A phenylalanine on a strand of the target, small ribosomal subunit protein bS16 from Bacteroidota, sits against a cluster of bulky side chains from a 63-residue, three-helix minibinder. From that ring the site spreads over neighbouring strands and onto a target helix.

Target: MAVKIRLQRKGRKKAPYYYVVVADSRSPRDGRFIEKIGFYNPLPKLAEVSIDTDRAIYWLNQGAKTTKTVRNILSKHGVLYKKHLLRGVSMNILTQEEADAKYAEFLKQKQEKYAEALRKLEAEGQKELQKRNEAEAKINESRMKKIQEKRRKALESGQSEAPQAEPKQE

Starting binder: DPYEAFFENMFRNLTRRQLERVYRRARENLERVRNDKFGSYIYRIMIEIAERLIAEKIAEERQ

Modelled complex:
């Protein structure tokens, strides 16, 4: 039985999200699957991902093939790295303790990258808001200047048209 | 629960402001997937962990 780990589309036409599923390669993309092993929502700027790492490794060891997108997800989220470390343990290149320490460091770095991405999104949002506030202020300033200029011109016309008992001035 | 462990790790060292952003986003997405058992489960986990961590941050700030 040929098995694939692939995305199954869910949600609405313009707001999709995906299950990460293990399925028979002959099954339709959005049909029956063997197991759900994750969730992927690409819609936000920072995609929301969650993967059952141990189940993903199990199926990879059973010979499951991945799509390009799934492979990228599994790589980014440490599934392929953990699989590599566990192979090193089985070959007596690493102890389990060494593998656990290396994986813990990867998780720490992944968390730091996630936090940095959140800070970047927050900074982009503040920058966008500041640009809008500055643009609105410039429009309001320009409008106020035009209003003040019209009032000044109206006052000048009234002064010029006012009755004069003395020589006019210009 | 592998999904709980996943989000515990990702949210653990976030600031209060970052956790509040994650919380709001998860609540918005929960509404979009509320008829989906698995999707709603994932976002409920995110919400619950974020709520707990925010409460912990608030308690720490008051000490």
């Amino acid at each position: 039985m040929a098995v694939k780990i692939r995305l199954q589309r869910k949600g609405r036409k313009k707001a999709p999200y995906y299950y990460v599923v293990v399925a028979d390669s002959r099954s339709p993309r959005d049909g029956r699957f063997i197991e759900k092993i994750g969730f992927y929502n690409p819609l936000p700027k920072l995609a929301e991902v969650s993967i059952d790492t141990d189940r993903a490794i199990y199926w990879l060891n059973q010979g499951a093939k991945t799509t390009k997108t799934v492979r990228n997800i599994l790589s980014k989220h440490g599934v392929l790295y953990k699989k590599h470390l566990l192979r090193g343990v089985s070959m007596n290149i690493l102890t389990q303790e060494e593998a656990d320490a290396k994986y813990a460091e990867f998780l720490k770095q992944k968390q730091e990258k996630y936090a940095e991405a959140l800070r970047k999104l927050e900074a982009e949002g503040q920058k966008e808001l500041q640009k809008r506030n500055e643009a609105e202020a410039k429009i309001n300033e320009s409008r106020m200047k035009k209003i003040q200029e019209k009032r000044r011109k109206a006052l000048e016309s009234g002064q010029s048209e006012a009755p004069q008992a003395e020589p006019k001035q210009e | 629960d592998p999904y709980e462990a996943f989000f515990e790790n990702m949210f653990r060292n976030l600031t209060r402001r970052q956790l509040e952003r994650v919380y709001r986003r998860a609540r918005e997405n929960l509404e979009r997937v509320r008829n989906d058992k698995f999707g709603s489960y994932i976002y409920r986990i995110m919400i619950e962990i974020a709520e707990r961590l925010i409460a912990e941050k608030i308690a720490e700030e008051r000490q």

The ring is target F39, met by binder helix 3. Binder helices 1 and 2 reach both the strands and the target helix bearing Y114 and L118. Nothing here is measured; structures and outcomes alike are computed. Each trial applies swaps to the baseline, the best design so far.

## Trial 1

Variant P2A/M10I/Y43K is predicted to bind far more loosely than the baseline. Beforehand, binder P2 rests on target D52 and M10 on target Y114, while Y43 lies against target F39 and hydrogen-bonds to target N41 and E48. The variant cannot be placed reliably. Losing the tyrosine is a plausible cause, though no swap is isolated.

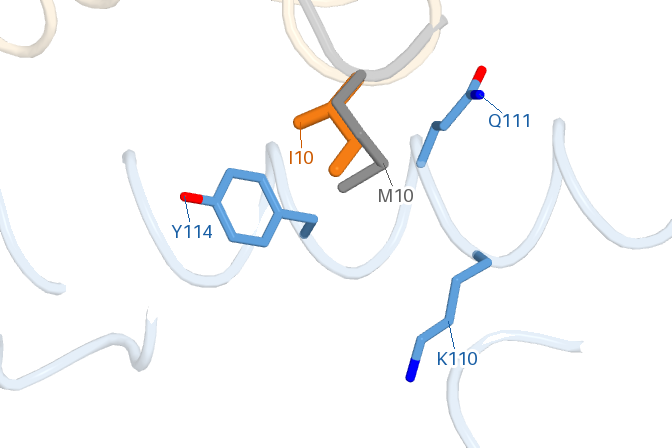
M10I beside target K110, Q111 and Y114, with the old side chain gray, the new one orange and target residues blue. Dashes in these pictures mark polar contacts in a single prediction; the text follows the consensus of the predictions, so the two can differ.

## Trial 2

As a result of I42F, much predicted affinity is lost. I42, on binder helix 3, sits against target F39, and with phenylalanine there no dependable complex emerges. Both side chains are hydrophobic, so the larger, rigid ring probably fits poorly.

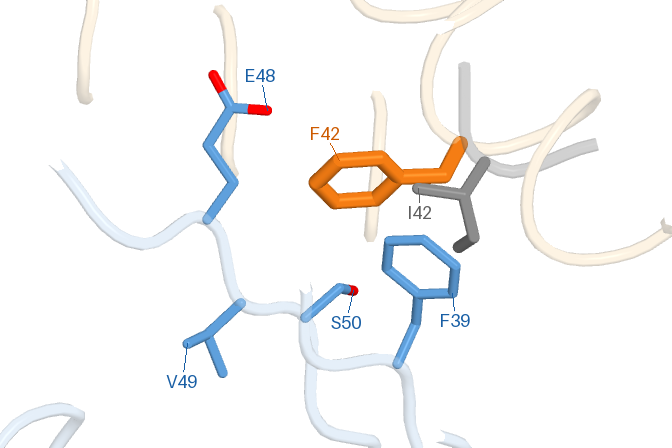
I42F with target F39, E48, V49 and S50.

## Trial 3

Following N13R/L14A, the target is expected to be bound far worse than by the baseline. In the binder's first loop, R13 gains a salt bridge to target E112. However, L14 nestles among target Y114, A115 and L118, whereas alanine only grazes the last two. The new charge pair apparently cannot repay the lost hydrophobic packing.

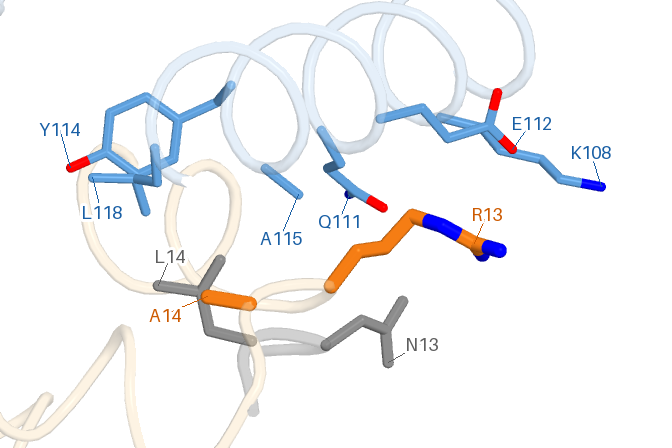
N13R/L14A with target Q111, E112, Y114, A115 and L118.

## Trial 4

Variant N9T/L14T/V22Q is modelled as much looser than the baseline. Binder T9 settles against target L107 and Q111, and Q22 hydrogen-bonds to target Y114. T14 keeps target Y114 but gives up A115 and L118, and binder R17 loses its salt bridge to target E122. Shrinking L14 is again a suspect, again alongside other swaps.

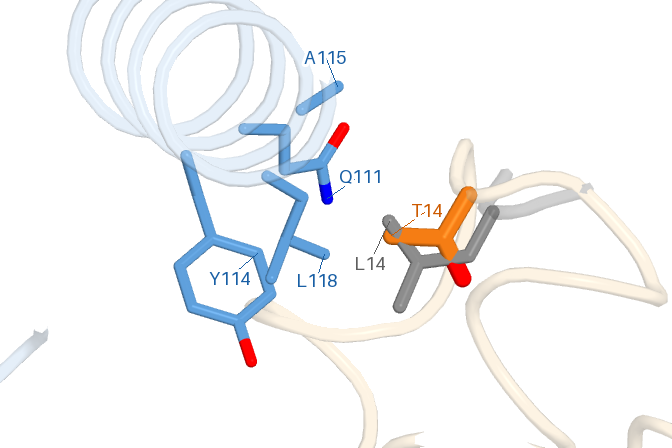
L14T with target Q111, Y114, A115 and L118.

## Trial 5

As a result of Y3H/M10L, predicted affinity is gained. On binder helix 1, H3 hydrogen-bonds to target S50, where tyrosine bonded to the backbone of target I37. L10 lies on target Y114 as methionine did, and binder R21 picks up target L118 and E122. Either swap could be responsible, and both enter the baseline.

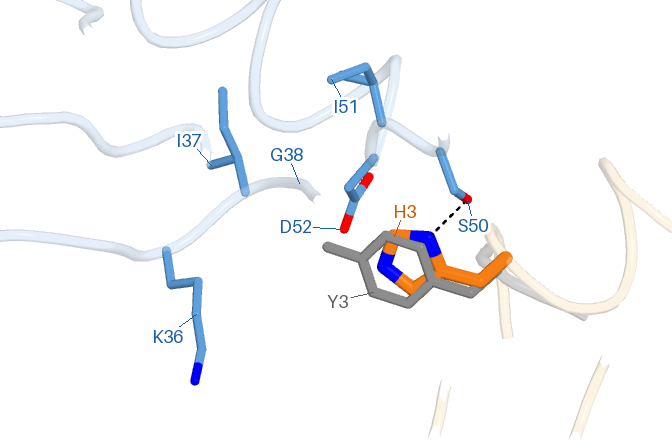
Y3H with target I37, S50, I51 and D52.

## Trial 6

Following F7Y/R25F/M46D, computed binding is far worse than the baseline's. Binder R25 normally salt-bridges to target E48 and hydrogen-bonds to the backbone of target L46; phenylalanine can do neither. Binder F7 rests on target S50, and M46 skims target E48, which might repel an aspartate. No trustworthy pose remains to test these explanations.

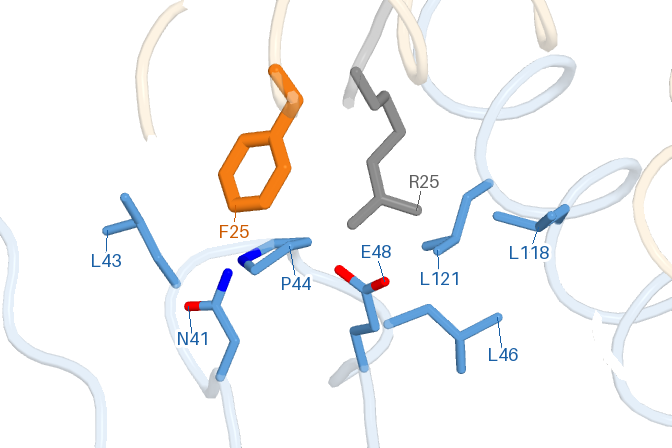
R25F with target L46, E48 and L121.

## Trial 7

Variant G39A is predicted to be on par with the baseline. The added methyl on binder helix 3 reaches target Y17 and F39, where glycine hardly touched F39. Contacts shuffle around binder H3 and F6, with no evident net benefit, and the swap is not kept.

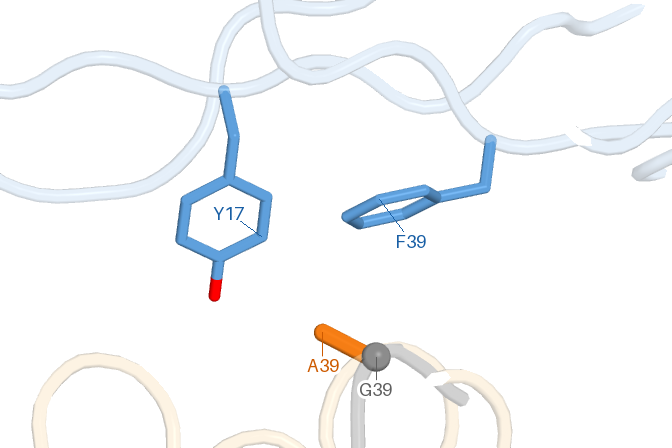
G39A with target Y17 and F39.

## Trial 8

As a result of R12A/Q18L/G39A, modelled affinity rises. On binder helix 2, L18 trades glutamine's hydrogen bond to the backbone of target A115 for packing across target A115, L118 and R119. Binder A12 only brushes target Q111, and A39 again meets target Y17 and F39. Binder R21 loses a salt bridge to target E122. With G39A neutral alone, leucine on this largely nonpolar patch is the likeliest contributor, though unproven. All three swaps carry forward.

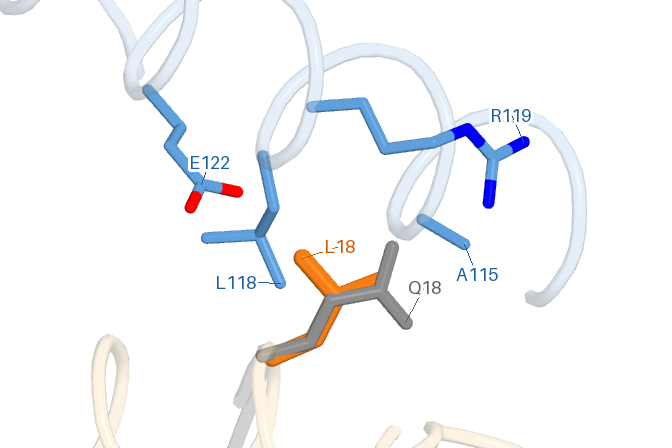
Q18L with target A115, L118, R119 and E122.

## Trial 9

Following F6K/L18T/F38Y, the target is expected to be bound worse than by the baseline. Binder K6 hydrogen-bonds to target H77, and Y38 keeps the ring's packing while bonding to the backbone of target G38. The shorter T18 retains only target L118, a loss that may outweigh the new bonds.

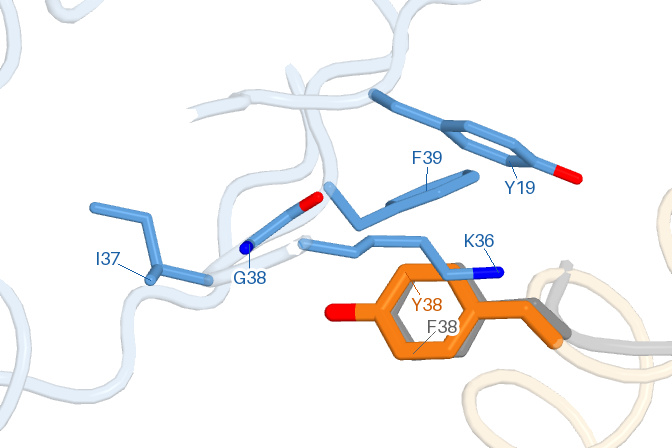
F38Y with target Y19, K36, G38 and F39.

## Trial 10

Variant F6N is computed to bind about as tightly as the baseline. Binder F6 leans on target V49, S50 and H77; asparagine instead hydrogen-bonds to target S50, K110 and the V49 backbone. Polar bonds seem able to stand in for packing here. The baseline keeps F6.

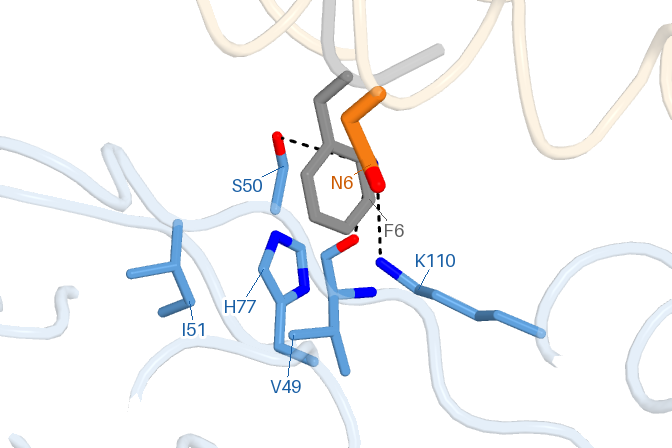
F6N with target V49, S50, H77 and K110.

## Trial 11

As a result of N9E/Y43Q, predicted affinity falls steeply. In the baseline, binder N9 touches target L107 and bonds through its backbone to target Q111. Glutamine at binder position 43 could still form hydrogen bonds, but has no ring to lay on target F39. As in trial 1, a variant lacking Y43 finds no convincing placement, which suggests the tyrosine matters.

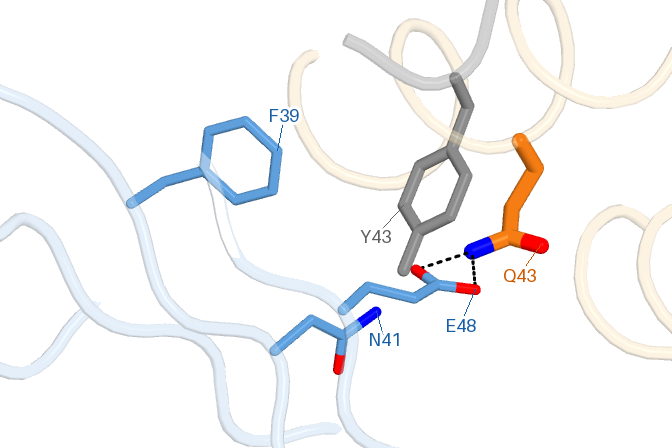
Y43Q with target F39, N41 and E48.

## Trial 12

Following R21K, the target is expected to be bound about as well as by the baseline. On binder helix 2, lysine keeps the positive charge and lies against target L121 instead of L118 and E122. The exchange looks even, and R21 stays.

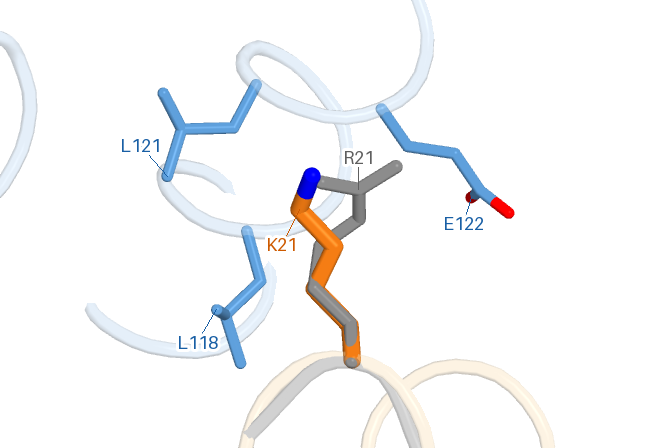
R21K with target L118, L121 and E122.

## Trial 13

Variant L10Y/L18I/N29E is predicted to be far looser than the baseline, and the binder shifts position. Its residue 10 moves from target K110 and Y114 to A115, and residue 18 leaves its patch for target E122. Binder E29 bonds to target N41, where asparagine bonded to E48. Tyrosine's bulk or repulsion between the glutamates could drive the shift.

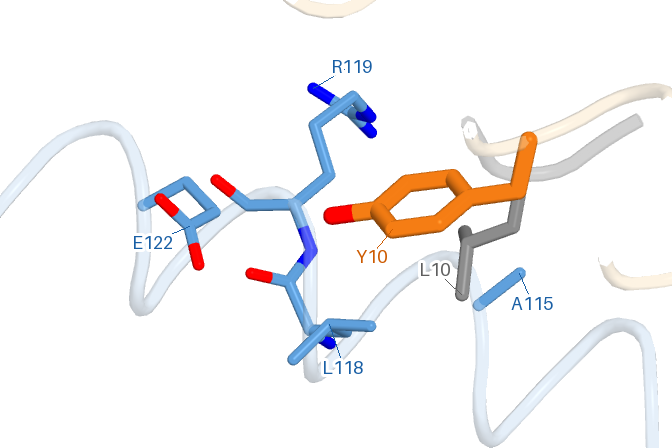
L10Y with target A115, L118, R119 and E122, the old binder laid onto the new pose.

## Trial 14

As a result of R21Y/V22K, modelled affinity is neither gained nor lost. Binder Y21 spreads over target L118, L121 and E122, while K22 leaves target Y114 and salt-bridges to target E48. Binder R25 meanwhile lets go of target L46. Gains and losses may cancel, and neither swap is kept.

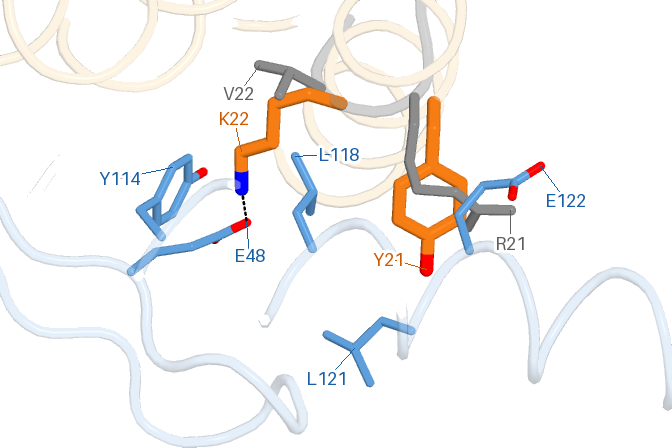
R21Y/V22K with target E48, Y114, L118, L121 and E122.

## Trial 15

Following H3Y/R25Q/F38H, predicted binding is far worse than the baseline's. The swaps remove the histidine that bonds to target S50, the charge that pairs with target E48, and the nonpolar ring seated among target Y19, K36, G38 and F39. The resulting pose is too uncertain to apportion blame.

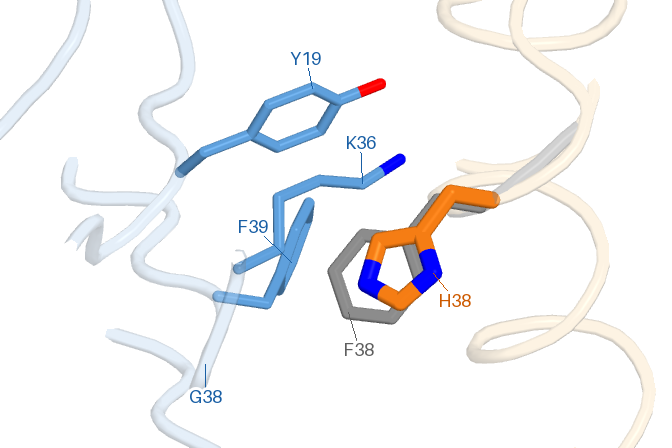
F38H with target Y19, K36, G38 and F39.

## Trial 16

Variant L10F/R21I/F38L is computed to be much looser than the baseline. Binder F10 adds contact with target Q111, but I21 keeps only target E122 and L38 only target Y19. Binder N29 also loses its bond to target E48. Leucine seems unable to span the strand surface as a flat ring does, though its share of the loss is unknown.

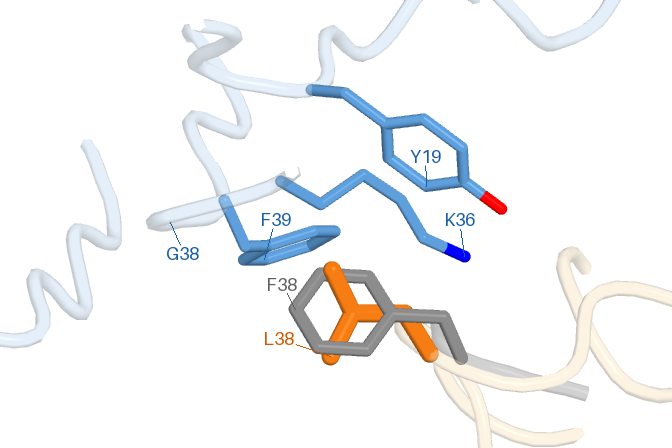
F38L with target Y19, K36, G38 and F39.

## Trial 17

As a result of R21L, predicted affinity is gained. Binder L21 lies against target L118 and E122 just as arginine did, so the contacts alone do not explain the gain. With the arginine's salt bridge already gone, a less flexible, nonpolar side chain may suit target L118 better. The swap is kept.

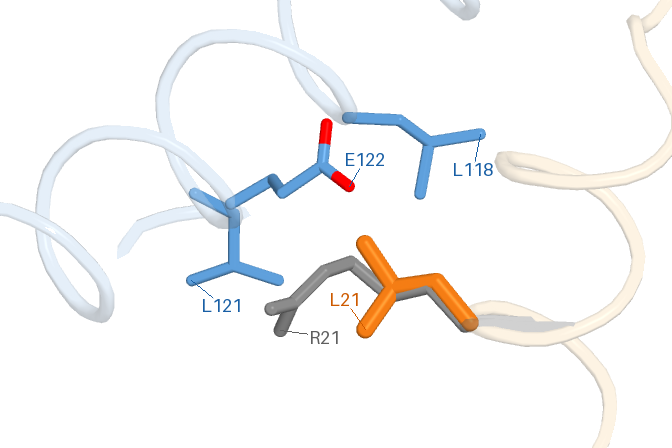
R21L with target L118, L121 and E122.

## The design and its interface

The best design overall carries Y3H/M10L/R12A/Q18L/R21L/G39A. It is predicted to bind far better than the start, with a confidently modelled interface.

Final binder: DPHEAFFENLFANLTRRLLELVYRRARENLERVRNDKFASYIYRIMIEIAERLIAEKIAEERQ

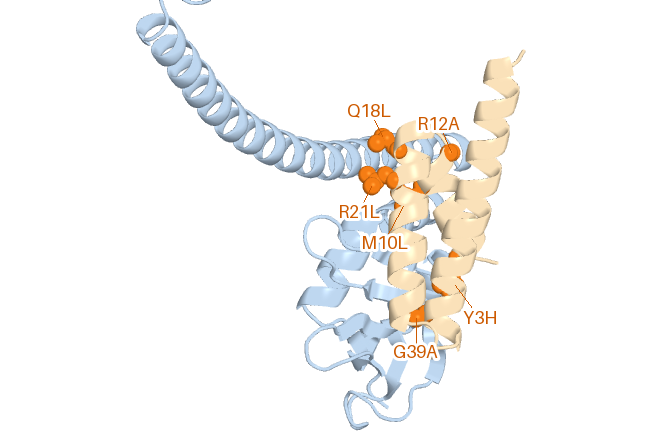
The whole final complex, target pale blue and binder pale orange, with side chains that differ from the start as orange spheres.

Along the target helix, from K110 to E122, the predictions favor leucines at binder positions 10, 14, 18 and 21, covering target Y114, A115 and L118. Only L21 has its benefit isolated.

On the strands, they favor an aromatic binder F38, an aliphatic I42 and Y43 around target F39. Binder R25, N29 and Y43 supply positive charge and hydrogen bonds to target E48, and binder H3 bonds to target S50. Binder position 6 accepts phenylalanine or asparagine, and position 39 glycine or alanine.

The clearest swap to avoid is I42F. On the less direct evidence of combined swaps, the predictions also disfavor shrinking binder L14 or L18, replacing R25 or Y43, putting leucine or histidine at position 38, and adding acidic side chains near target E48. New polar contacts elsewhere do not appear to make up for those changes.